A binder for this site on the bacterial toxin Doc (death on curing) faces a mixed chemical problem. Hydrophobic side chains from a strand and neighbouring helices lie among many acidic residues and a few basic ones, beside a glycine-rich stretch that offers mostly backbone. The binder has to cover the nonpolar surface without leaving buried charges unpaired.

Target sequence: MSRPLVVRPEAESDSAEARDWYERQRPGLGGEFLTAVEDAFELIKASPEAYAVVYRDVRRVGLRRYPYIAYYRTTTDAVEVLAVLHASRDPRVWRSRA

The starting design, an 83-residue helical minibinder: MSAELFLQKLKIKAIEKYVKNGNIKLAKKFLKKLVKRNGYPEKFKEFSKKLYEEIKNSEDKEVLEKFLKKWKEFLKEEIKKEQ

In silico complex, binder last:
Amino acid sequence: MSRPLVVRPEAESDSAEARDWYERQRPGLGGEFLTAVEDAFELIKASPEAYAVVYRDVRRVGLRRYPYIAYYRTTTDAVEVLAVLHASRDPRVWRSRA
Amino acid sequence: MSAELFLQKLKIKAIEKYVKNGNIKLAKKFLKKLVKRNGYPEKFKEFSKKLYEEIKNSEDKEVLEKFLKKWKEFLKEEIKKEQ
Repeated sequence: MSRPLVVRPEAESDSAEARDWYERQRPGLGGEFLTAVEDAFELIKASPEAYAVVYRDVRRVGLRRYPYIAYYRTTTDAVEVLAVLHASRDPRVWRSRA
Repeated sequence: MSAELFLQKLKIKAIEKYVKNGNIKLAKKFLKKLVKRNGYPEKFKEFSKKLYEEIKNSEDKEVLEKFLKKWKEFLKEEIKKEQ
């Protein structure tokens, strides 16, 4: 049985803010960014435990072609995305959600 | 929210902006990608395929806007079911 992948409200906001920023840079770039987010989520769904734990029970996967990282954890009932943030962001931002 | 509903919500919002701004080519590019995505539950695939067939040959802004409104209403109902 595969666990559902769920996105926390903070990670929803992260993704929307990044998408809007990229769209302001060039029409369509926000859409390309969302494709990269979706591809990262599919990687997580396919093998939730494949990526190393980097803090407590939090794991991460980088987005293809974008300097963003999806941070997530696995629980008994779900795989939960905590954050989608620029790789240079202060780690305390996503750690405070863990 | 499930990742599937979240992503569809964001993608539809982006496509809606492209249509509003007259970027019909971009709108249809991303709409086609959304319809072709394989990871969605069957009900989303059936719904999106049916609606896409209605508009795939249209360049009319108003036709596309009506299509997106129907999709947004579908998503709104699905999101309510998760809550």

All structures and outcomes here are computed rather than measured, with each swap's effect judged from the predicted interface. Each mutant is compared with the parent sequence, the best design up to that point. Target residues are labelled as Doc's, and all others belong to the binder.

## Mutant 1: E4Y+L10P+L26A

With E4Y+L10P+L26A, predicted affinity falls sharply, and the swaps are dropped. In the parent sequence, Glu4 pairs with Doc Lys45, Leu10 rests against Doc Ser15, Ala16 and Leu34, and Leu26 covers Doc Pro27 and Gly28. The mutant cannot be placed reliably on the target. Proline plausibly disrupts the binder's first helix, though its effect is not isolated.

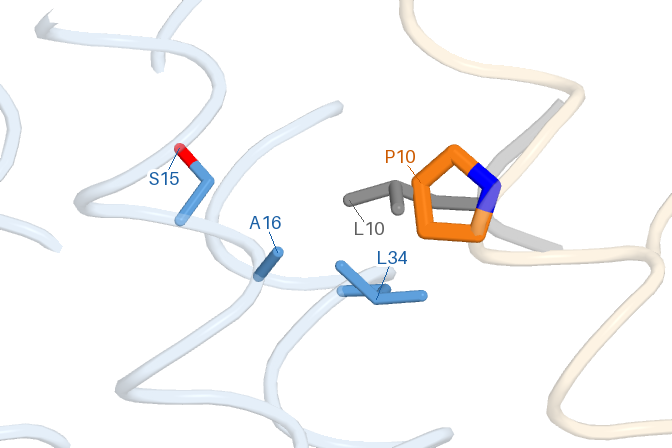
L10P overlaid on the earlier pose, with the old side chain gray, the new one orange, and Doc Ser15, Ala16 and Leu34 blue. Here and below, any dashes link polar atoms that lie close in one sampled model; the text counts only contacts that most of the models share.

## Mutant 2: K33R

K33R comes out ahead in the prediction and enters the parent sequence. Lys33, on the second helix, forms a salt bridge with Doc Glu32. Arginine keeps it and adds a hydrogen bond to Doc Thr35, suggesting that its broad guanidinium group helps by serving both partners.

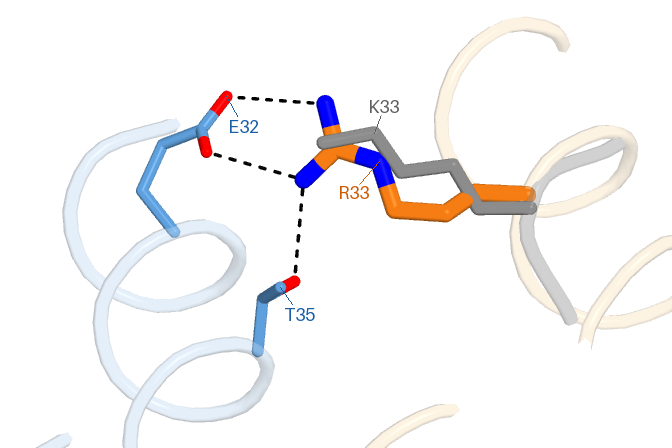
K33R with Doc Glu32 and Thr35.

## Mutant 3: L26I

L26I leaves computed binding about level and is not kept. On the second helix, Leu26 lies against Doc Pro27 and Gly28, whereas isoleucine reaches only the proline. That glycine contact appears to matter little.

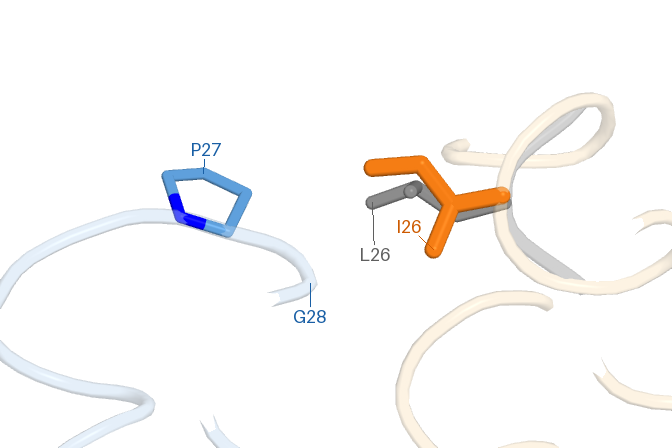
L26I beside Doc Pro27 and Gly28.

## Mutant 4: E4Q+A14W+F30K

E4Q+A14W+F30K comes out far behind in the prediction and is discarded. Gln4 loses the salt bridge to Doc Lys45, and Lys30 gives up the ring's contacts with Doc Gly28, Gly31 and Glu32. Where Ala14 only grazes Doc Arg19, tryptophan spreads over Doc Arg19, Glu23 and Gly31, while Leu10 loses contacts with Doc Ser15, Ala16 and Arg19. Crowding and lost interactions may both contribute.

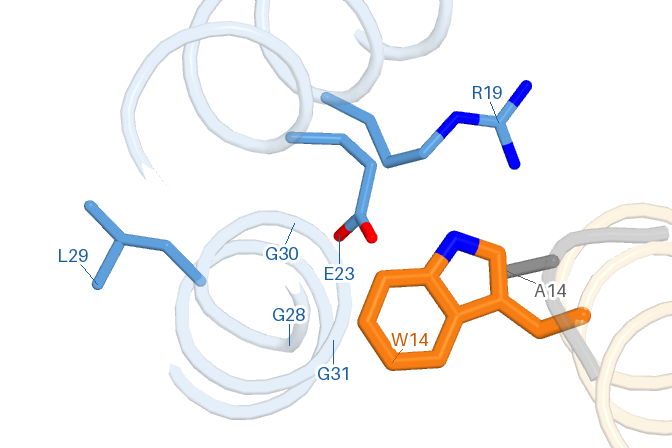
A14W among Doc Arg19, Glu23 and Gly28 to Gly31.

## Mutant 5: L7F

Predicted affinity holds roughly steady with L7F, so the parent sequence stands. Leu7, on the first helix, contacts Doc Glu38 and Phe41. Phenylalanine also reaches Doc Val37, and Lys9 and Leu10 pick up Doc Glu12, but the extra contacts bring no evident benefit.

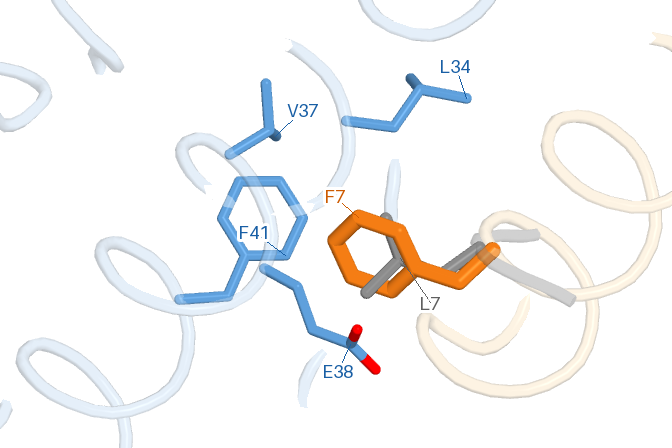
L7F facing Doc Leu34, Val37, Glu38 and Phe41.

## Mutant 6: M1I

M1I comes out about even in the prediction and is set aside. Both terminal residues form a backbone hydrogen bond with Doc Val7, while isoleucine adds packing against Doc Val7 and Glu12, and Lys9 pairs with that glutamate. The backbone may matter more here than the choice of nonpolar side chain.

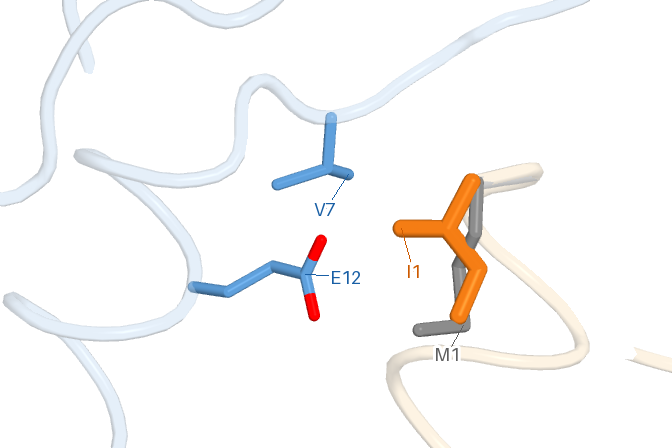
M1I next to Doc Val7 and Glu12.

## Mutant 7: A14T

Computed binding goes up with A14T, which is carried forward. Ala14, on the first helix, scarcely reaches Doc Arg19, but threonine both nestles against it and hydrogen bonds to it. This small polar side chain apparently gains more than is lost as Lys11 leaves Doc Leu34.

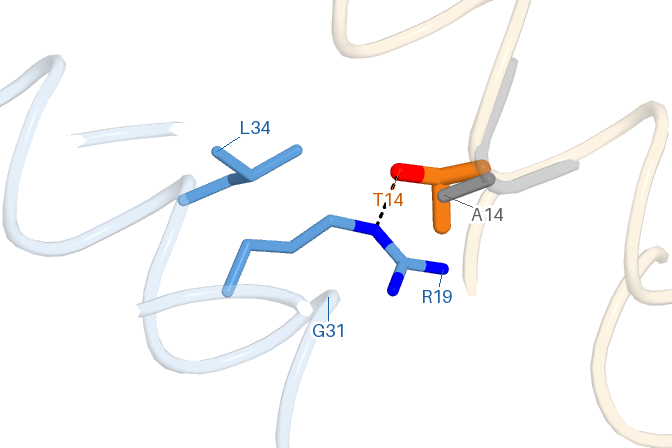
A14T with Doc Arg19, Gly31 and Leu34.

## Mutant 8: L26I

L26I, now in a parent sequence containing Thr14, leaves predicted affinity essentially unchanged and is not retained. Isoleucine again keeps leucine's contact with Doc Pro27 and loses the one with Doc Gly28.

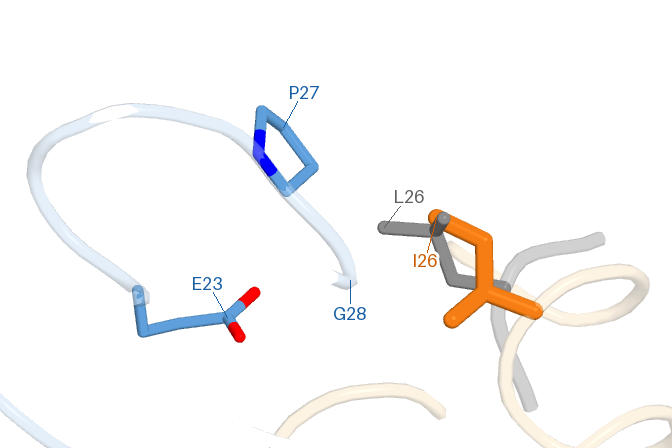
L26I near Doc Glu23, Pro27 and Gly28.

## Mutant 9: F6K

With F6K, computed binding goes down steeply, and Phe6 stays. Its ring extends from the first helix to Doc Val7, Glu12, Ser15 and Phe41. Lysine retains the first two, adding a hydrogen bond and a salt bridge respectively, but loses the others. Met1 also loses its backbone bond to Doc Val7, and Leu10 leaves Doc Ser15. New polar contacts seem unable to replace the ring's hydrophobic fit.

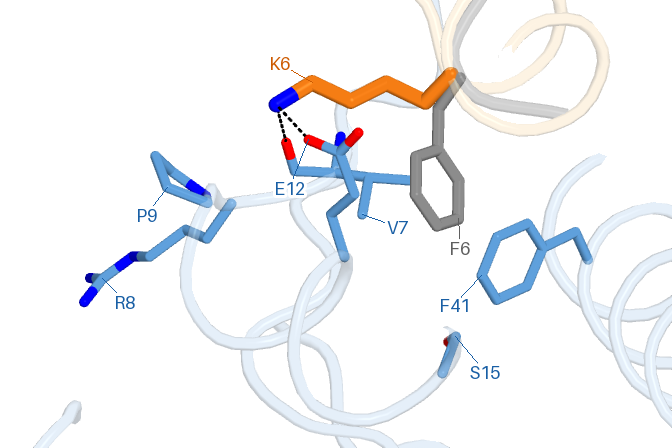
F6K among Doc Val7, Glu12, Ser15 and Phe41.

## Mutant 10: L7M+K13E+L26I

Predicted affinity rises with L7M+K13E+L26I, and all three swaps join the parent sequence. Met7 keeps leucine's contacts with Doc Glu38 and Phe41 and adds Doc Leu34 and Val37. Position 13 has no stable partner before or after, Ile26 covers Doc Pro27 and Gly28 as leucine does, and Met1 loses its packing against Doc Glu12. Flexible methionine may fit the hydrophobic patch better, but no swap can be credited alone.

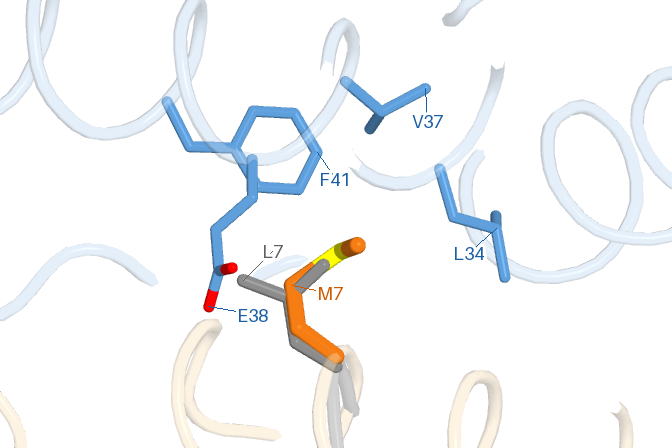
L7M facing Doc Leu34, Val37, Glu38 and Phe41.

## Mutant 11: K17R

K17R makes little difference to computed binding and is not adopted. Either residue links the first helix to Doc Asp20 through a salt bridge. Arginine also approaches the positive Doc Arg19, which may offset any advantage.

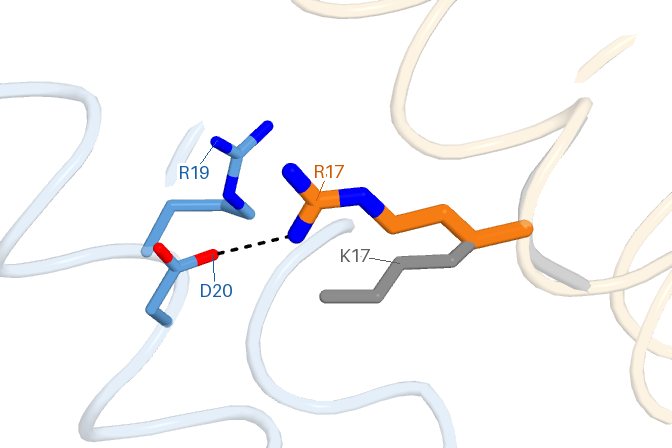
K17R beside Doc Arg19 and Asp20.

## Mutant 12: Y40E

Y40E comes out roughly level in the prediction, so Tyr40 remains. This loop residue trades a hydrogen bond and packing with Doc Glu38 for a nearby like charge. Elsewhere, Glu13 pairs with Doc Arg19, Glu4 releases Doc Lys45, and Leu10 loses some packing. The contacts do not explain why this is tolerated.

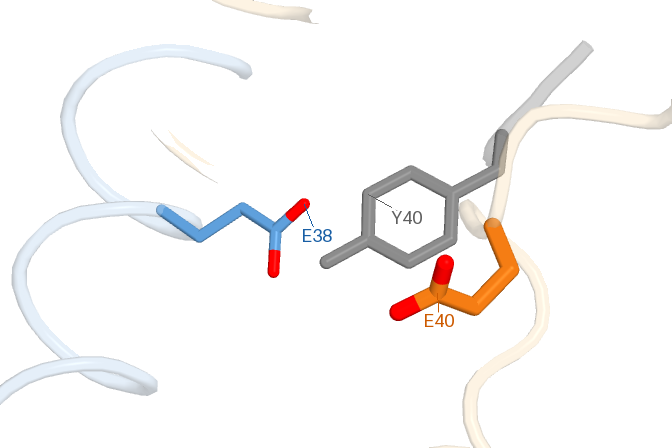
Y40E near Doc Glu38, with the old binder overlaid on the new pose.

## Mutant 13: F6K+N38K+Y40H

Predicted affinity falls a long way with F6K+N38K+Y40H, which is discarded. Lys6 again pairs with Doc Glu12 but abandons Doc Ser15 and Phe41. In the loop, Lys38 brushes Doc Glu42 where asparagine has no partner, and His40 loses tyrosine's hold on Doc Glu38. Given its effect alone, F6K could account for the decline.

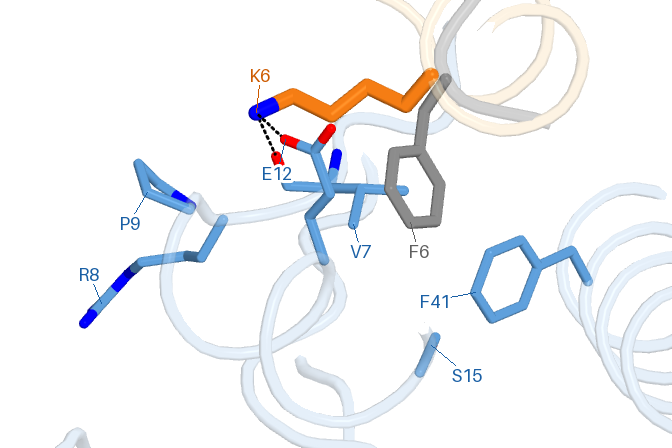
F6K with Doc Val7, Glu12, Ser15 and Phe41.

## Mutant 14: A3F+F6Y+L10W

A3F+F6Y+L10W comes out far behind in the prediction and is not kept. Phe3 reaches Doc Glu38 and Glu42 but loses alanine's backbone hydrogen bond to Doc Leu5, and Met1 loses its own to Doc Val7. Tyr6 no longer contacts Doc Ser15 or Phe41, and Trp10 leaves Doc Ala16 and Arg19. Together, the larger side chains probably keep the first helix from seating properly.

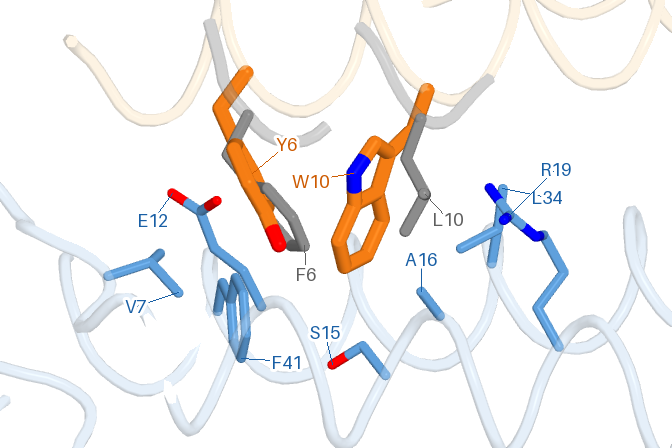
L10W and F6Y with Doc Val7, Glu12, Ser15, Ala16, Arg19, Leu34 and Phe41.

## Mutant 15: M1R+Y18R+R33H

Computed binding goes down sharply with M1R+Y18R+R33H, leaving the parent sequence in place. Arg1 keeps the backbone bond to Doc Val7 and pairs with Doc Glu12. Arg18 pairs with Doc Glu23 but loses tyrosine's contacts with Doc Gly28 and Gly31, while His33 loses Doc Glu32 and only skims Doc Thr35. The polar links from Thr14 and Lys17 also break, and the new salt bridges apparently cannot compensate.

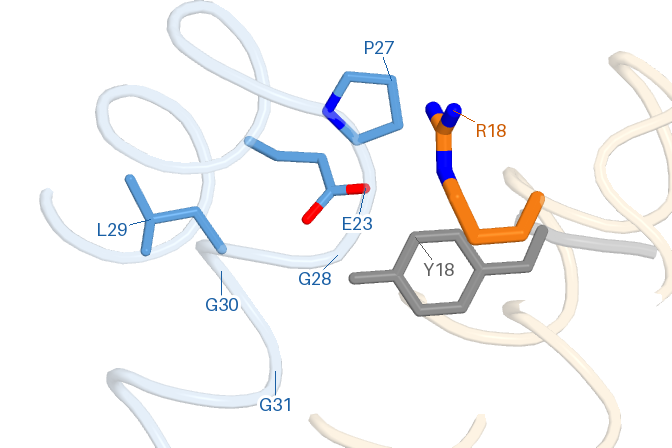
Y18R beside Doc Glu23 and Pro27 to Gly31.

## Mutant 16: T14D+R33F+R37E

With T14D+R33F+R37E, predicted affinity falls steeply, and the swaps are dropped. Asp14 turns threonine's hydrogen bond with Doc Arg19 into a salt bridge but sits near the negative Doc Glu23. Phe33 and Glu37 disengage, forfeiting the arginines' salt bridges to Doc Glu32, Glu38 and Asp39. Although Lys36 picks up Doc Glu38, a more negative binder face probably suits this acidic surface poorly.

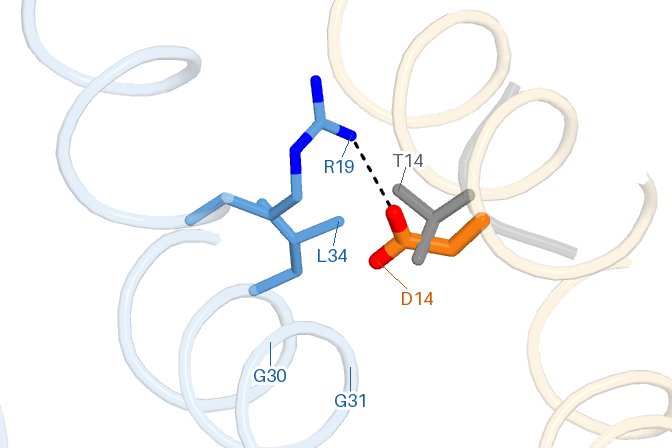
T14D with Doc Arg19, Gly30, Gly31 and Leu34.

## Mutant 17: S2A+K17Q+R37H

S2A+K17Q+R37H comes out about even in the prediction and is not carried forward. Position 2 still only grazes Doc Leu5 and Val6, Gln17 loses Doc Asp20, and Glu4 releases Doc Lys45. His37 stays against Doc Glu38 but exchanges arginine's salt bridges for a hydrogen bond to Doc Glu42. The lost charge pairs may contribute little, or the new contacts may compensate.

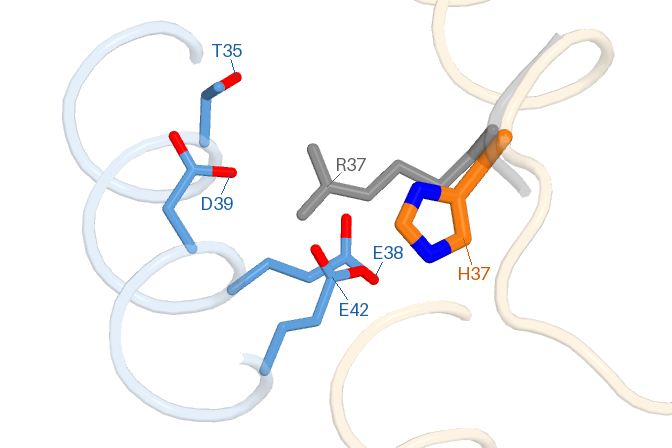
R37H among Doc Thr35, Glu38, Asp39 and Glu42.

## Mutant 18: K76E

Computed binding hardly moves with K76E, and Lys76 stays. Neither side chain at this fourth-helix position makes lasting contact with Doc, which likely explains why the charge reversal is tolerated.

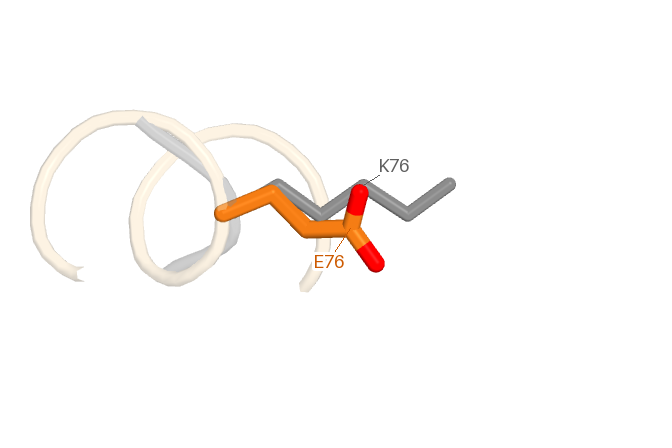
K76E, with no Doc residue close enough to be drawn.

## The resulting design

Mutant 10 is the best design overall. It carries L7M+K13E+A14T+L26I+K33R and comes out far ahead of the start in the prediction, with a confidently modelled interface.

Final sequence: MSAELFMQKLKIETIEKYVKNGNIKIAKKFLKRLVKRNGYPEKFKEFSKKLYEEIKNSEDKEVLEKFLKKWKEFLKEEIKKEQ

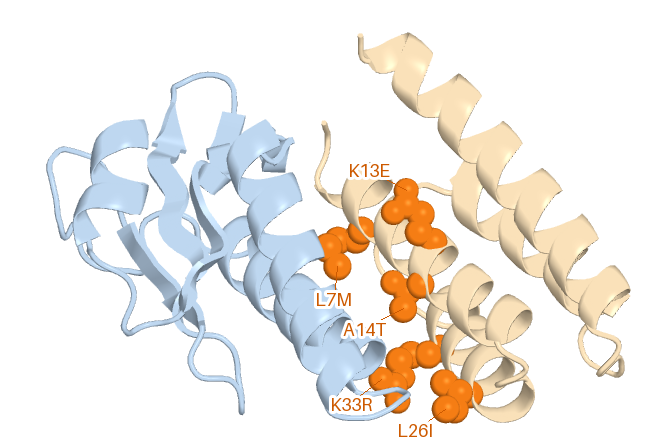
The final complex, with Doc pale blue, the binder pale orange, and side chains that differ from the start as orange spheres.

## What Doc wants from a binder

The predictions favor a closely fitted hydrophobic face on the first helix: Phe6 against Doc Val7 and Phe41, Leu10 against Doc Ala16 and Leu34, and a nonpolar residue at position 7, methionine in the best design. Met1 and the small Ala3 fasten the terminus to Doc's strand through backbone hydrogen bonds. Tyr18, Phe30 and leucine or isoleucine at position 26 cover the glycine-rich stretch, though the two aromatics are only tested alongside other swaps.

Around this core, the predictions favor a small hydrogen-bonding residue, Thr14, at Doc Arg19, and Arg33 spanning Doc Glu32 and Thr35. Lys11, Lys29 and Arg37 add positive charge along the same acidic Doc helix, while positions 17, 37 and 40 tolerate some changes.

The predictions most clearly disfavor replacing Phe6 with lysine. Combined swaps also argue against proline in the first helix, extra bulk along its contact face, and stripping positive charge opposite Doc's acidic residues. Added salt bridges do not rescue predicted affinity in the mutants that lose the aromatic contacts.